Q: What surface of the target does the binder cover?

A: The target is a Hit-like protein involved in cell-cycle regulation. The site spans short helices, a strand and neighboring loops, with several nonpolar side chains among charged ones.

Q: The target sequence is: MINDEVSTMDNCIFCKIVAGQIPSAKVYEDHETFAFLDIAPANKGHCLVVPKKHMATVEEAAPEALAAMMRAAKKVARAISSAQGNTAYNIVVNNGREAGQIVFHLHLHVIPRYADDELVIDWERAKRRAKYASGEIEQVRLAIGKFL

The starting minibinder, 66 residues long, is: MIKEVDSFEELKEKVKNPKEVLSVGERDGYTYIAFEDEDENGEYESYVLKIPKDEGFDEVMDYLQQ

Folding the sequences together gives this model.
Amino acid sequence: MINDEVSTMDNCIFCKIVAGQIPSAKVYEDHETFAFLDIAPANKGHCLVVPKKHMATVEEAAPEALAAMMRAAKKVARAISSAQGNTAYNIVVNNGREAGQIVFHLHLHVIPRYADDELVIDWERAKRRAKYASGEIEQVRLAIGKFL
Amino acid sequence: MIKEVDSFEELKEKVKNPKEVLSVGERDGYTYIAFEDEDENGEYESYVLKIPKDEGFDEVMDYLQQ
Repeated sequence: MINDEVSTMDNCIFCKIVAGQIPSAKVYEDHETFAFLDIAPANKGHCLVVPKKHMATVEEAAPEALAAMMRAAKKVARAISSAQGNTAYNIVVNNGREAGQIVFHLHLHVIPRYADDELVIDWERAKRRAKYASGEIEQVRLAIGKFL
Repeated sequence: MIKEVDSFEELKEKVKNPKEVLSVGERDGYTYIAFEDEDENGEYESYVLKIPKDEGFDEVMDYLQQ
């Protein structure tokens, strides 16, 4: 329903930003991708990298589109480091509402990191970690493997 | 539908639960601020606020990023 749902693209702020209909703090563009500053950044220099075509999630993207986004993110991350002086960064995809996706136009976050920046991605810093019971990790490994 | 808002007063009337500021850009003497609001049902509504450059930006951002 992509083409017959023109309202989906007409209702997407990221599509309008890519088209130049809504101005943004653009930092990068090529044939397939567009990147602009996140205005509510985790750290200054935080960019969003998006495909120019409307794709809601990772599942909707062809492998080539995902590769193009990662190539653009690499270029953007390098440019951020040259300008901002960071030596580390995160590349993050929030895929799906439960993972924190709010805008359903696929986007990568490129977040510069600094010594002592105090940014905490809560699940990584032991706010909550799951535990496997004895033998459970192997059972989960096998169960996932059935679908690969 | 992306809804348009042309002043801070109109913003406060129509947007009650702003959740995410998506972009800020400038064109032809105006600042454009794209953002999303969450209604009572958990559905997101997309907005663009257009205000004259250098007029009320801090107040608007304070309101949107509450």

How are replacements judged?

A: Each trial is compared with the parent sequence, the best design so far. All structures and outcomes come from a prediction model's assessment of the interface, with nothing measured in a lab. The starting binder has no reliable placement on the target, so its contacts are unknown.

Q: The first trial is Leu22→Ile + Val24→Phe + Phe35→Tyr, at two loop positions and a strand position of the binder. What happens?

A: The variant is less likely to bind, by the model, and is dropped. Its placement is also uncertain, so contacts offer no explanation.

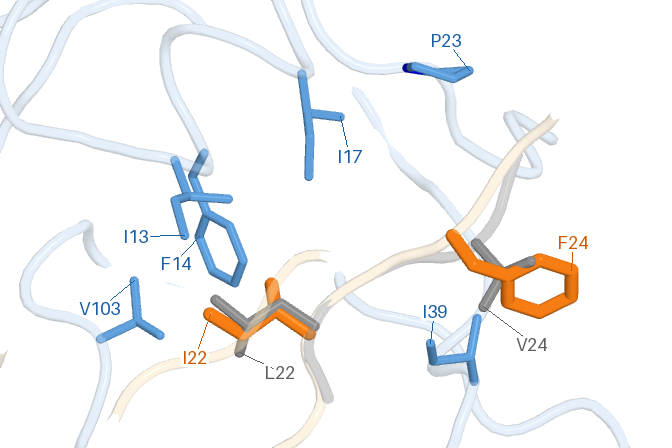
Leu22→Ile and Val24→Phe near target Ile13, Phe14, Ile39 and Val103, with old side chains gray, new ones orange and target residues blue. Dashes in these pictures mark polar contacts in a single prediction; the text counts only contacts that most of the models share.

Q: What about Tyr44→Ala, which removes a ring from a strand?

A: The score is essentially unchanged, and Tyr44 stays. With neither version reliably placed, this says little about the ring's value.

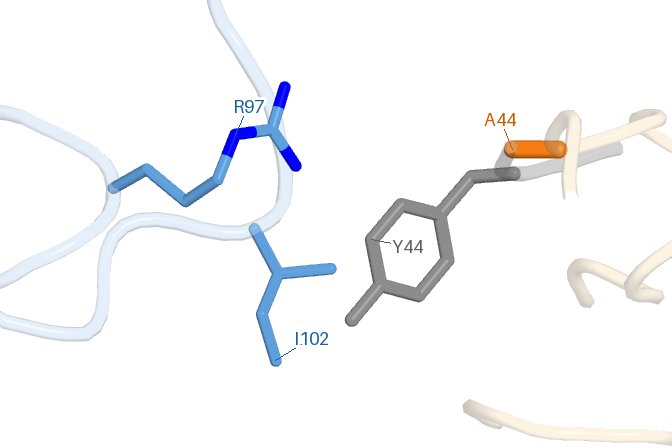
Tyr44→Ala beside target Arg97 and Ile102.

Q: And Ile2→Lys + Ser23→Lys + Arg27→Met, two in loops and one in a strand?

A: That is a predicted loss, and it is not kept. The binder still has no settled position from which to read a cause.

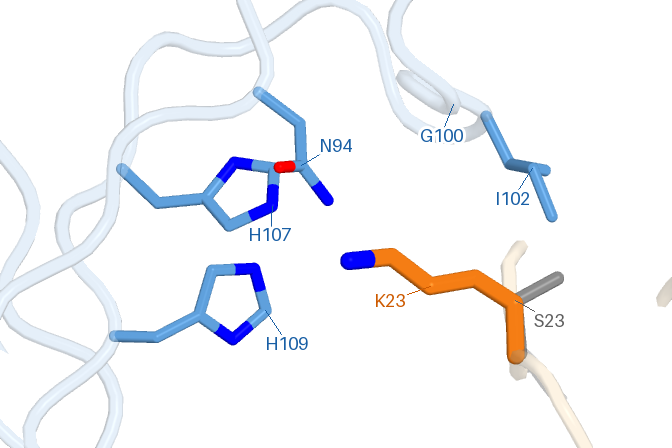
Ser23→Lys near target Asn94, Ile102, His107 and His109, with the old binder superimposed on the new pose.

Q: How does Ile2→Asn + Tyr32→Phe + Glu36→Val fare, in that first loop and a strand?

A: It comes out about level, with placement still unresolved. The parent sequence stands.

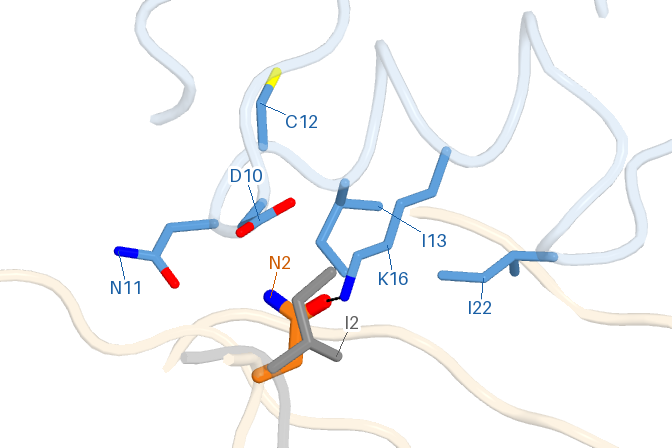
Ile2→Asn near target Asn11, Ile13 and Lys16.

Q: Next is Val21→Pro, at a strand position with no known partner.

A: This is a large predicted gain, and it becomes the parent sequence. The binder now has a credible placement, with Pro21 against target Ala40. Proline restricts the backbone, so it may hold the following loop in a shape that fits the target.

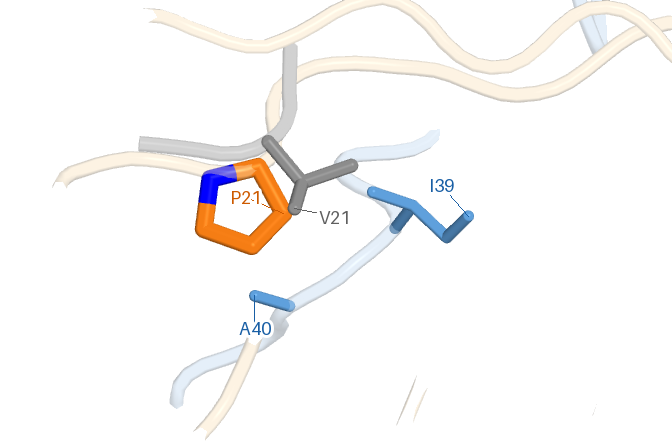
Val21→Pro beside target Ile39 and Ala40.

Q: What do Ser23, Ala34 and Tyr44 touch, and what does Ser23→Thr + Ala34→Pro + Tyr44→Phe do?

A: They rest against target Phe36, Ile13 and Ile102, respectively. The combination is predicted to stabilize the complex and is carried forward.

All three keep their partners. Thr23 adds target Ser24 and hydrogen bonds to the backbone of Ala25 and Leu37, Pro34 adds target Ile22, and Phe44 adds target Arg97. Target Ile39 gains binder Pro21 but loses Ile33 and Phe57. A closer fit probably helps, though no replacement can be credited alone.

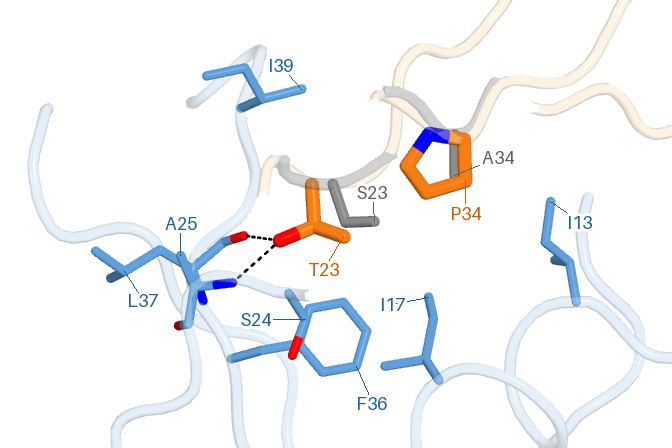
Ser23→Thr and Ala34→Pro among target Ile13, Ser24, Ala25, Phe36 and Leu37.

Q: Then comes Glu36→Asp, in a binder strand.

A: Glu36 lies against target Ile102 and Val103. The shorter acid is far inferior by the score and is discarded. Asp36 only grazes those two and Ile13. Binder Glu20 also loses target Ile102, while Phe57 regains Ile39. Glutamate's extra carbon likely covers the nonpolar patch while holding the charge farther out.

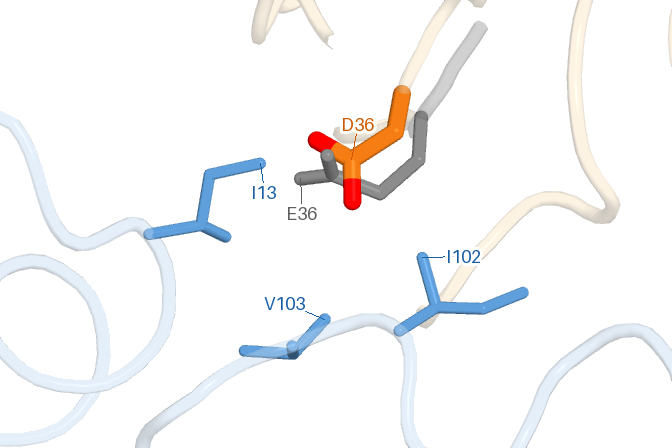
Glu36→Asp facing target Ile13, Ile102 and Val103.

Q: What of Arg27→Tyr + Tyr32→Leu + Glu36→Gln?

A: Arg27 hydrogen bonds to the backbone of target Gly20, and both it and Tyr32 lean on target Pro23. Glu36 covers Ile102 and Val103. The model finds this variant much less likely to bind, so the parent sequence remains. The placement becomes unreliable. Disturbing the contacts around Pro23 could be responsible, but Gln36 cannot be judged separately.

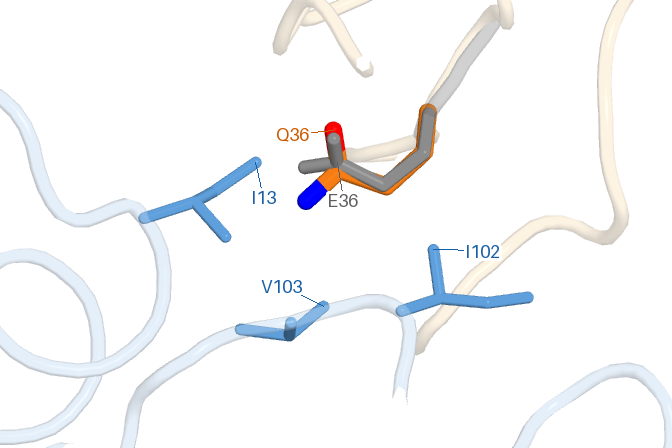
Glu36→Gln near target Ile13, Ile102 and Val103.

Q: And Glu36→Met by itself?

A: Starting from the same glutamate on target Ile102 and Val103, this gives a predicted gain and is adopted. Met36 touches the same pair. It offers reach without charge, which plausibly suits these greasy partners better than either acid.

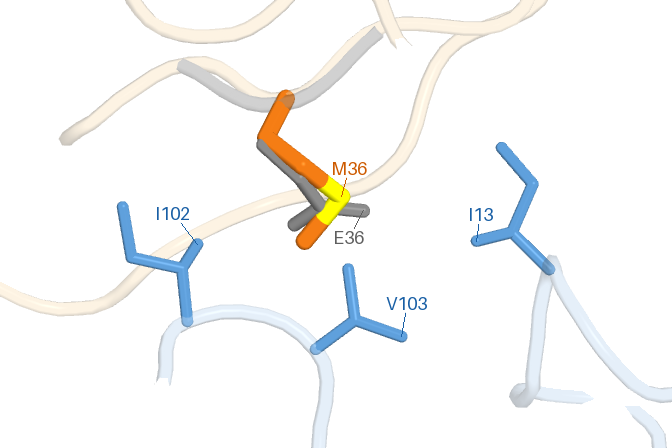
Glu36→Met facing target Ile13, Ile102 and Val103.

Q: What does Phe44→Tyr do?

A: In this parent sequence Phe44 sits against target Ile102. Restoring the hydroxyl makes no appreciable difference to the score, and Phe44 is retained. Tyr44 makes the same contact, suggesting that either ring serves.

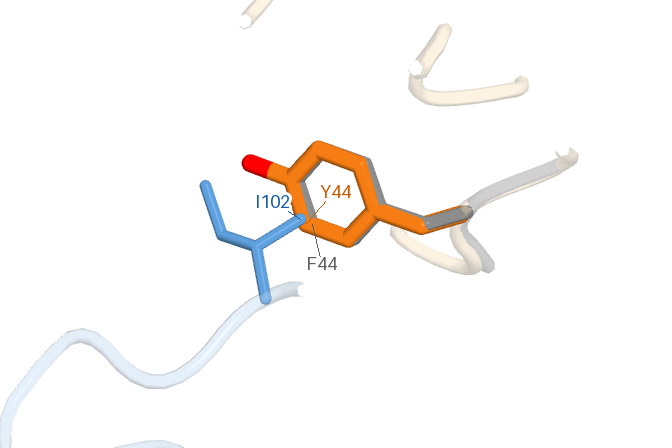
Phe44→Tyr beside target Ile102.

Q: The next trial is Gly25→Ala + Arg27→Glu + Phe35→Lys, all in strands.

A: Gly25 skims target Pro23 and Ser24, Arg27 engages Gly20 and Pro23, and Phe35 brushes Ile13. The set is predicted to destabilize the complex severely and is dropped. No dependable placement survives. Glutamate cannot donate arginine's hydrogen bond to a backbone carbonyl, though crowding at 25 or a new charge at 35 could matter too.

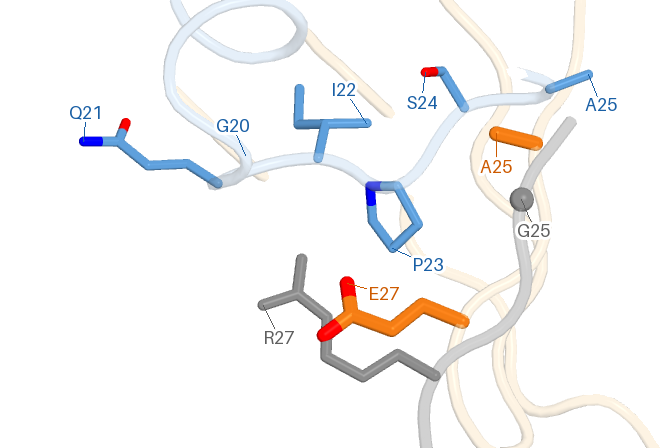
Arg27→Glu and Gly25→Ala near target Gly20, Pro23 and Ser24, with the variant superimposed on the earlier pose.

Q: How about Pro21→Asp + Tyr32→Lys + Met61→Gln?

A: Pro21 touches target Ile39 and Ala40, Tyr32 touches Pro23, and Met61, in a binder helix, touches Ile39. A large predicted loss follows, leaving the parent sequence in place. The model can no longer position the binder with confidence, probably because charged or polar groups now replace side chains that cover nonpolar surface.

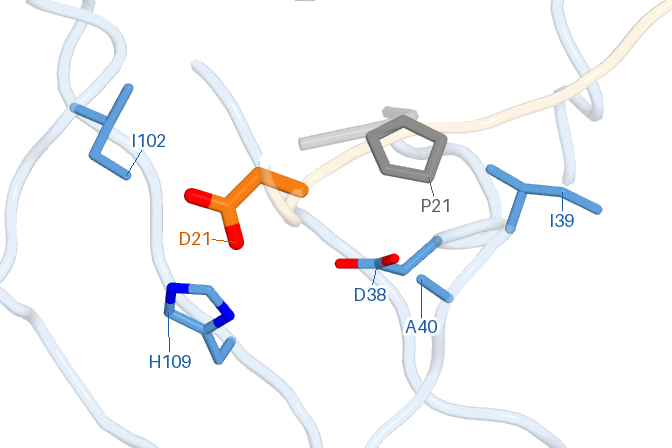
Pro21→Asp near target Asp38, Ile39 and Ala40, with the variant superimposed on the earlier pose.

Q: And Ile2→Lys + Glu26→Ile + Phe57→Tyr?

A: Ile2 nestles against target Ile13 and Lys16, while Glu26 and Phe57 lightly touch Pro23 and Ile39, respectively. By the score the variant is much inferior, and it is set aside. Lys2 has no lasting target contact, whereas Ile26 and Tyr57 keep their faint ones. Lysine may fit poorly beside target Lys16 and nonpolar Ile13, but it is never tested alone.

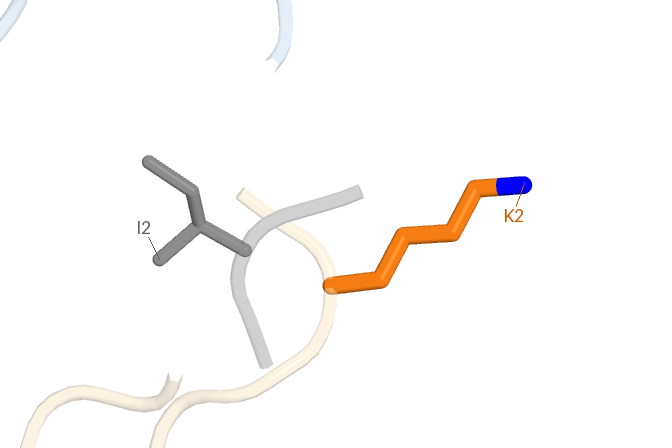
Ile2→Lys, with the old binder superimposed on the new pose and no target residue close enough to draw.

Q: What comes of Val24→Met + Asp37→Ala + Gln65→Met?

A: Val24 touches target Ile39 and forms a backbone-to-backbone hydrogen bond with Ala25. Asp37 has no steady partner, and Gln65, in a helix, meets target Ala40. This design is more likely to bind, by the model, and becomes the parent sequence. The partners stay the same, so contacts alone do not explain it. The methionines may cover Ile39 and Ala40 better, but removing Asp37's charge could also contribute.

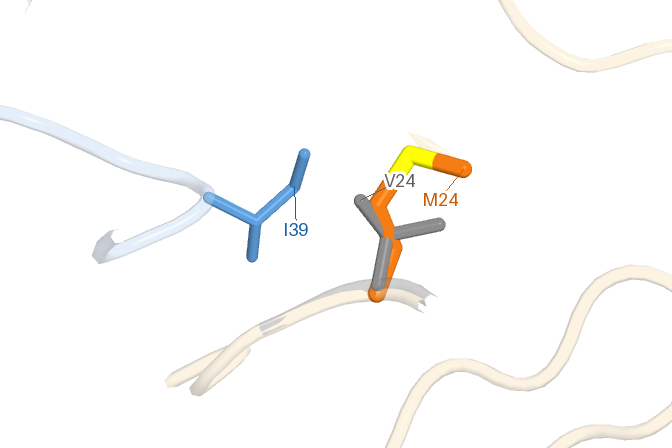
Val24→Met beside target Ile39.

Q: What about Phe35→Tyr alone?

A: Phe35 only brushes target Ile13. The added hydroxyl is predicted to destabilize the complex and is not kept. Tyr35 makes the same faint contact, so any cause may lie in the binder's own packing.

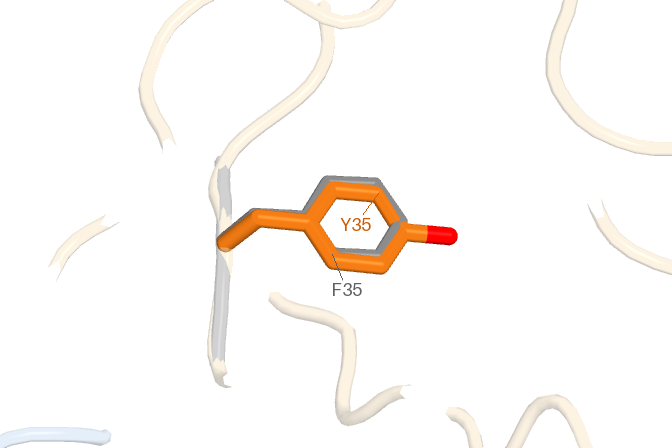
Phe35→Tyr, with no target residue close enough to draw.

Q: And Thr23→Gln + Gly25→Trp + Tyr47→Leu?

A: Thr23 lies against target Ser24 and Phe36 and hydrogen bonds to the backbone of Ala25 and Leu37. Gly25 skims Pro23 and Ser24, and Tyr47 grazes Ile13. The result is a large predicted loss, and the variant is discarded. Its placement is uncertain. Glutamine may be too long for threonine's bonds, and tryptophan too bulky for glycine's space, though their effects cannot be separated.

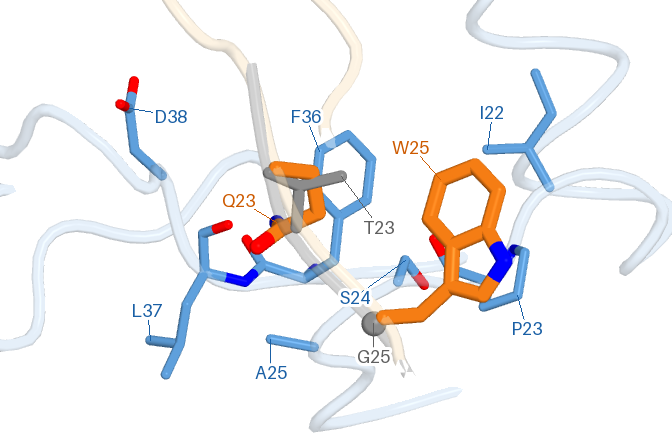
Thr23→Gln and Gly25→Trp near target Pro23, Ser24, Ala25, Phe36 and Leu37, with the variant superimposed on the earlier pose.

Q: Which design is best overall?

A: The one carrying Val21→Pro + Ser23→Thr + Val24→Met + Ala34→Pro + Glu36→Met + Asp37→Ala + Tyr44→Phe + Gln65→Met. It is far superior to the start by the score, with a confidently predicted interface.

Its sequence is: MIKEVDSFEELKEKVKNPKEPLTMGERDGYTYIPFMAEDENGEFESYVLKIPKDEGFDEVMDYLMQ

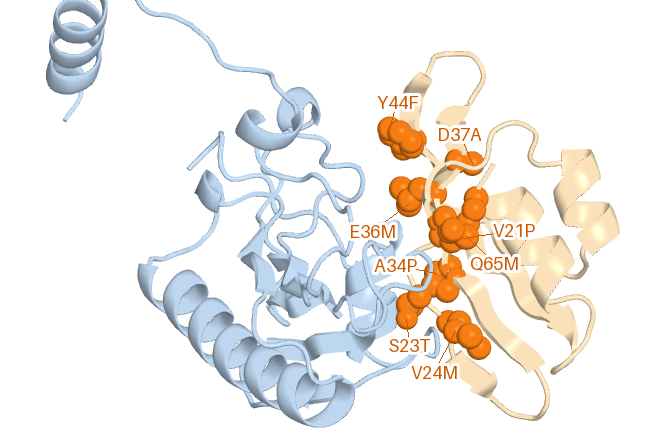
The final complex, with the target pale blue, the binder pale orange and side chains that differ from the start as orange spheres.

Q: So what does this target want from a binder?

A: The predictions favor nonpolar cover around a hydrogen-bonded loop at binder positions 22 to 24. Pro21 leads into it, against target Ile39 and Ala40. Leu22 meets target Ile13, Phe14 and Val103, and its backbone pairs with Ile39. Small, polar Thr23 bonds to the target backbone, as does the backbone of Met24.

Target Ile102 and Val103 favor a long nonpolar side chain at binder position 36, with either Phe or Tyr at 44. Binder Ile2 and Pro34 cover target Ile13, while Met24, Phe57, Met61 and Met65 cover Ile39 and Ala40. Binder Arg27 and Tyr32 hold the region around target Pro23, and Glu43 forms a salt bridge with target Arg97.

The clearest things to avoid, by the model, are aspartate at binder position 36 and tyrosine at 35. Evidence from combined replacements also cautions against charge at 2, 21 or 32, bulk at 23 or 25, and giving up Arg27.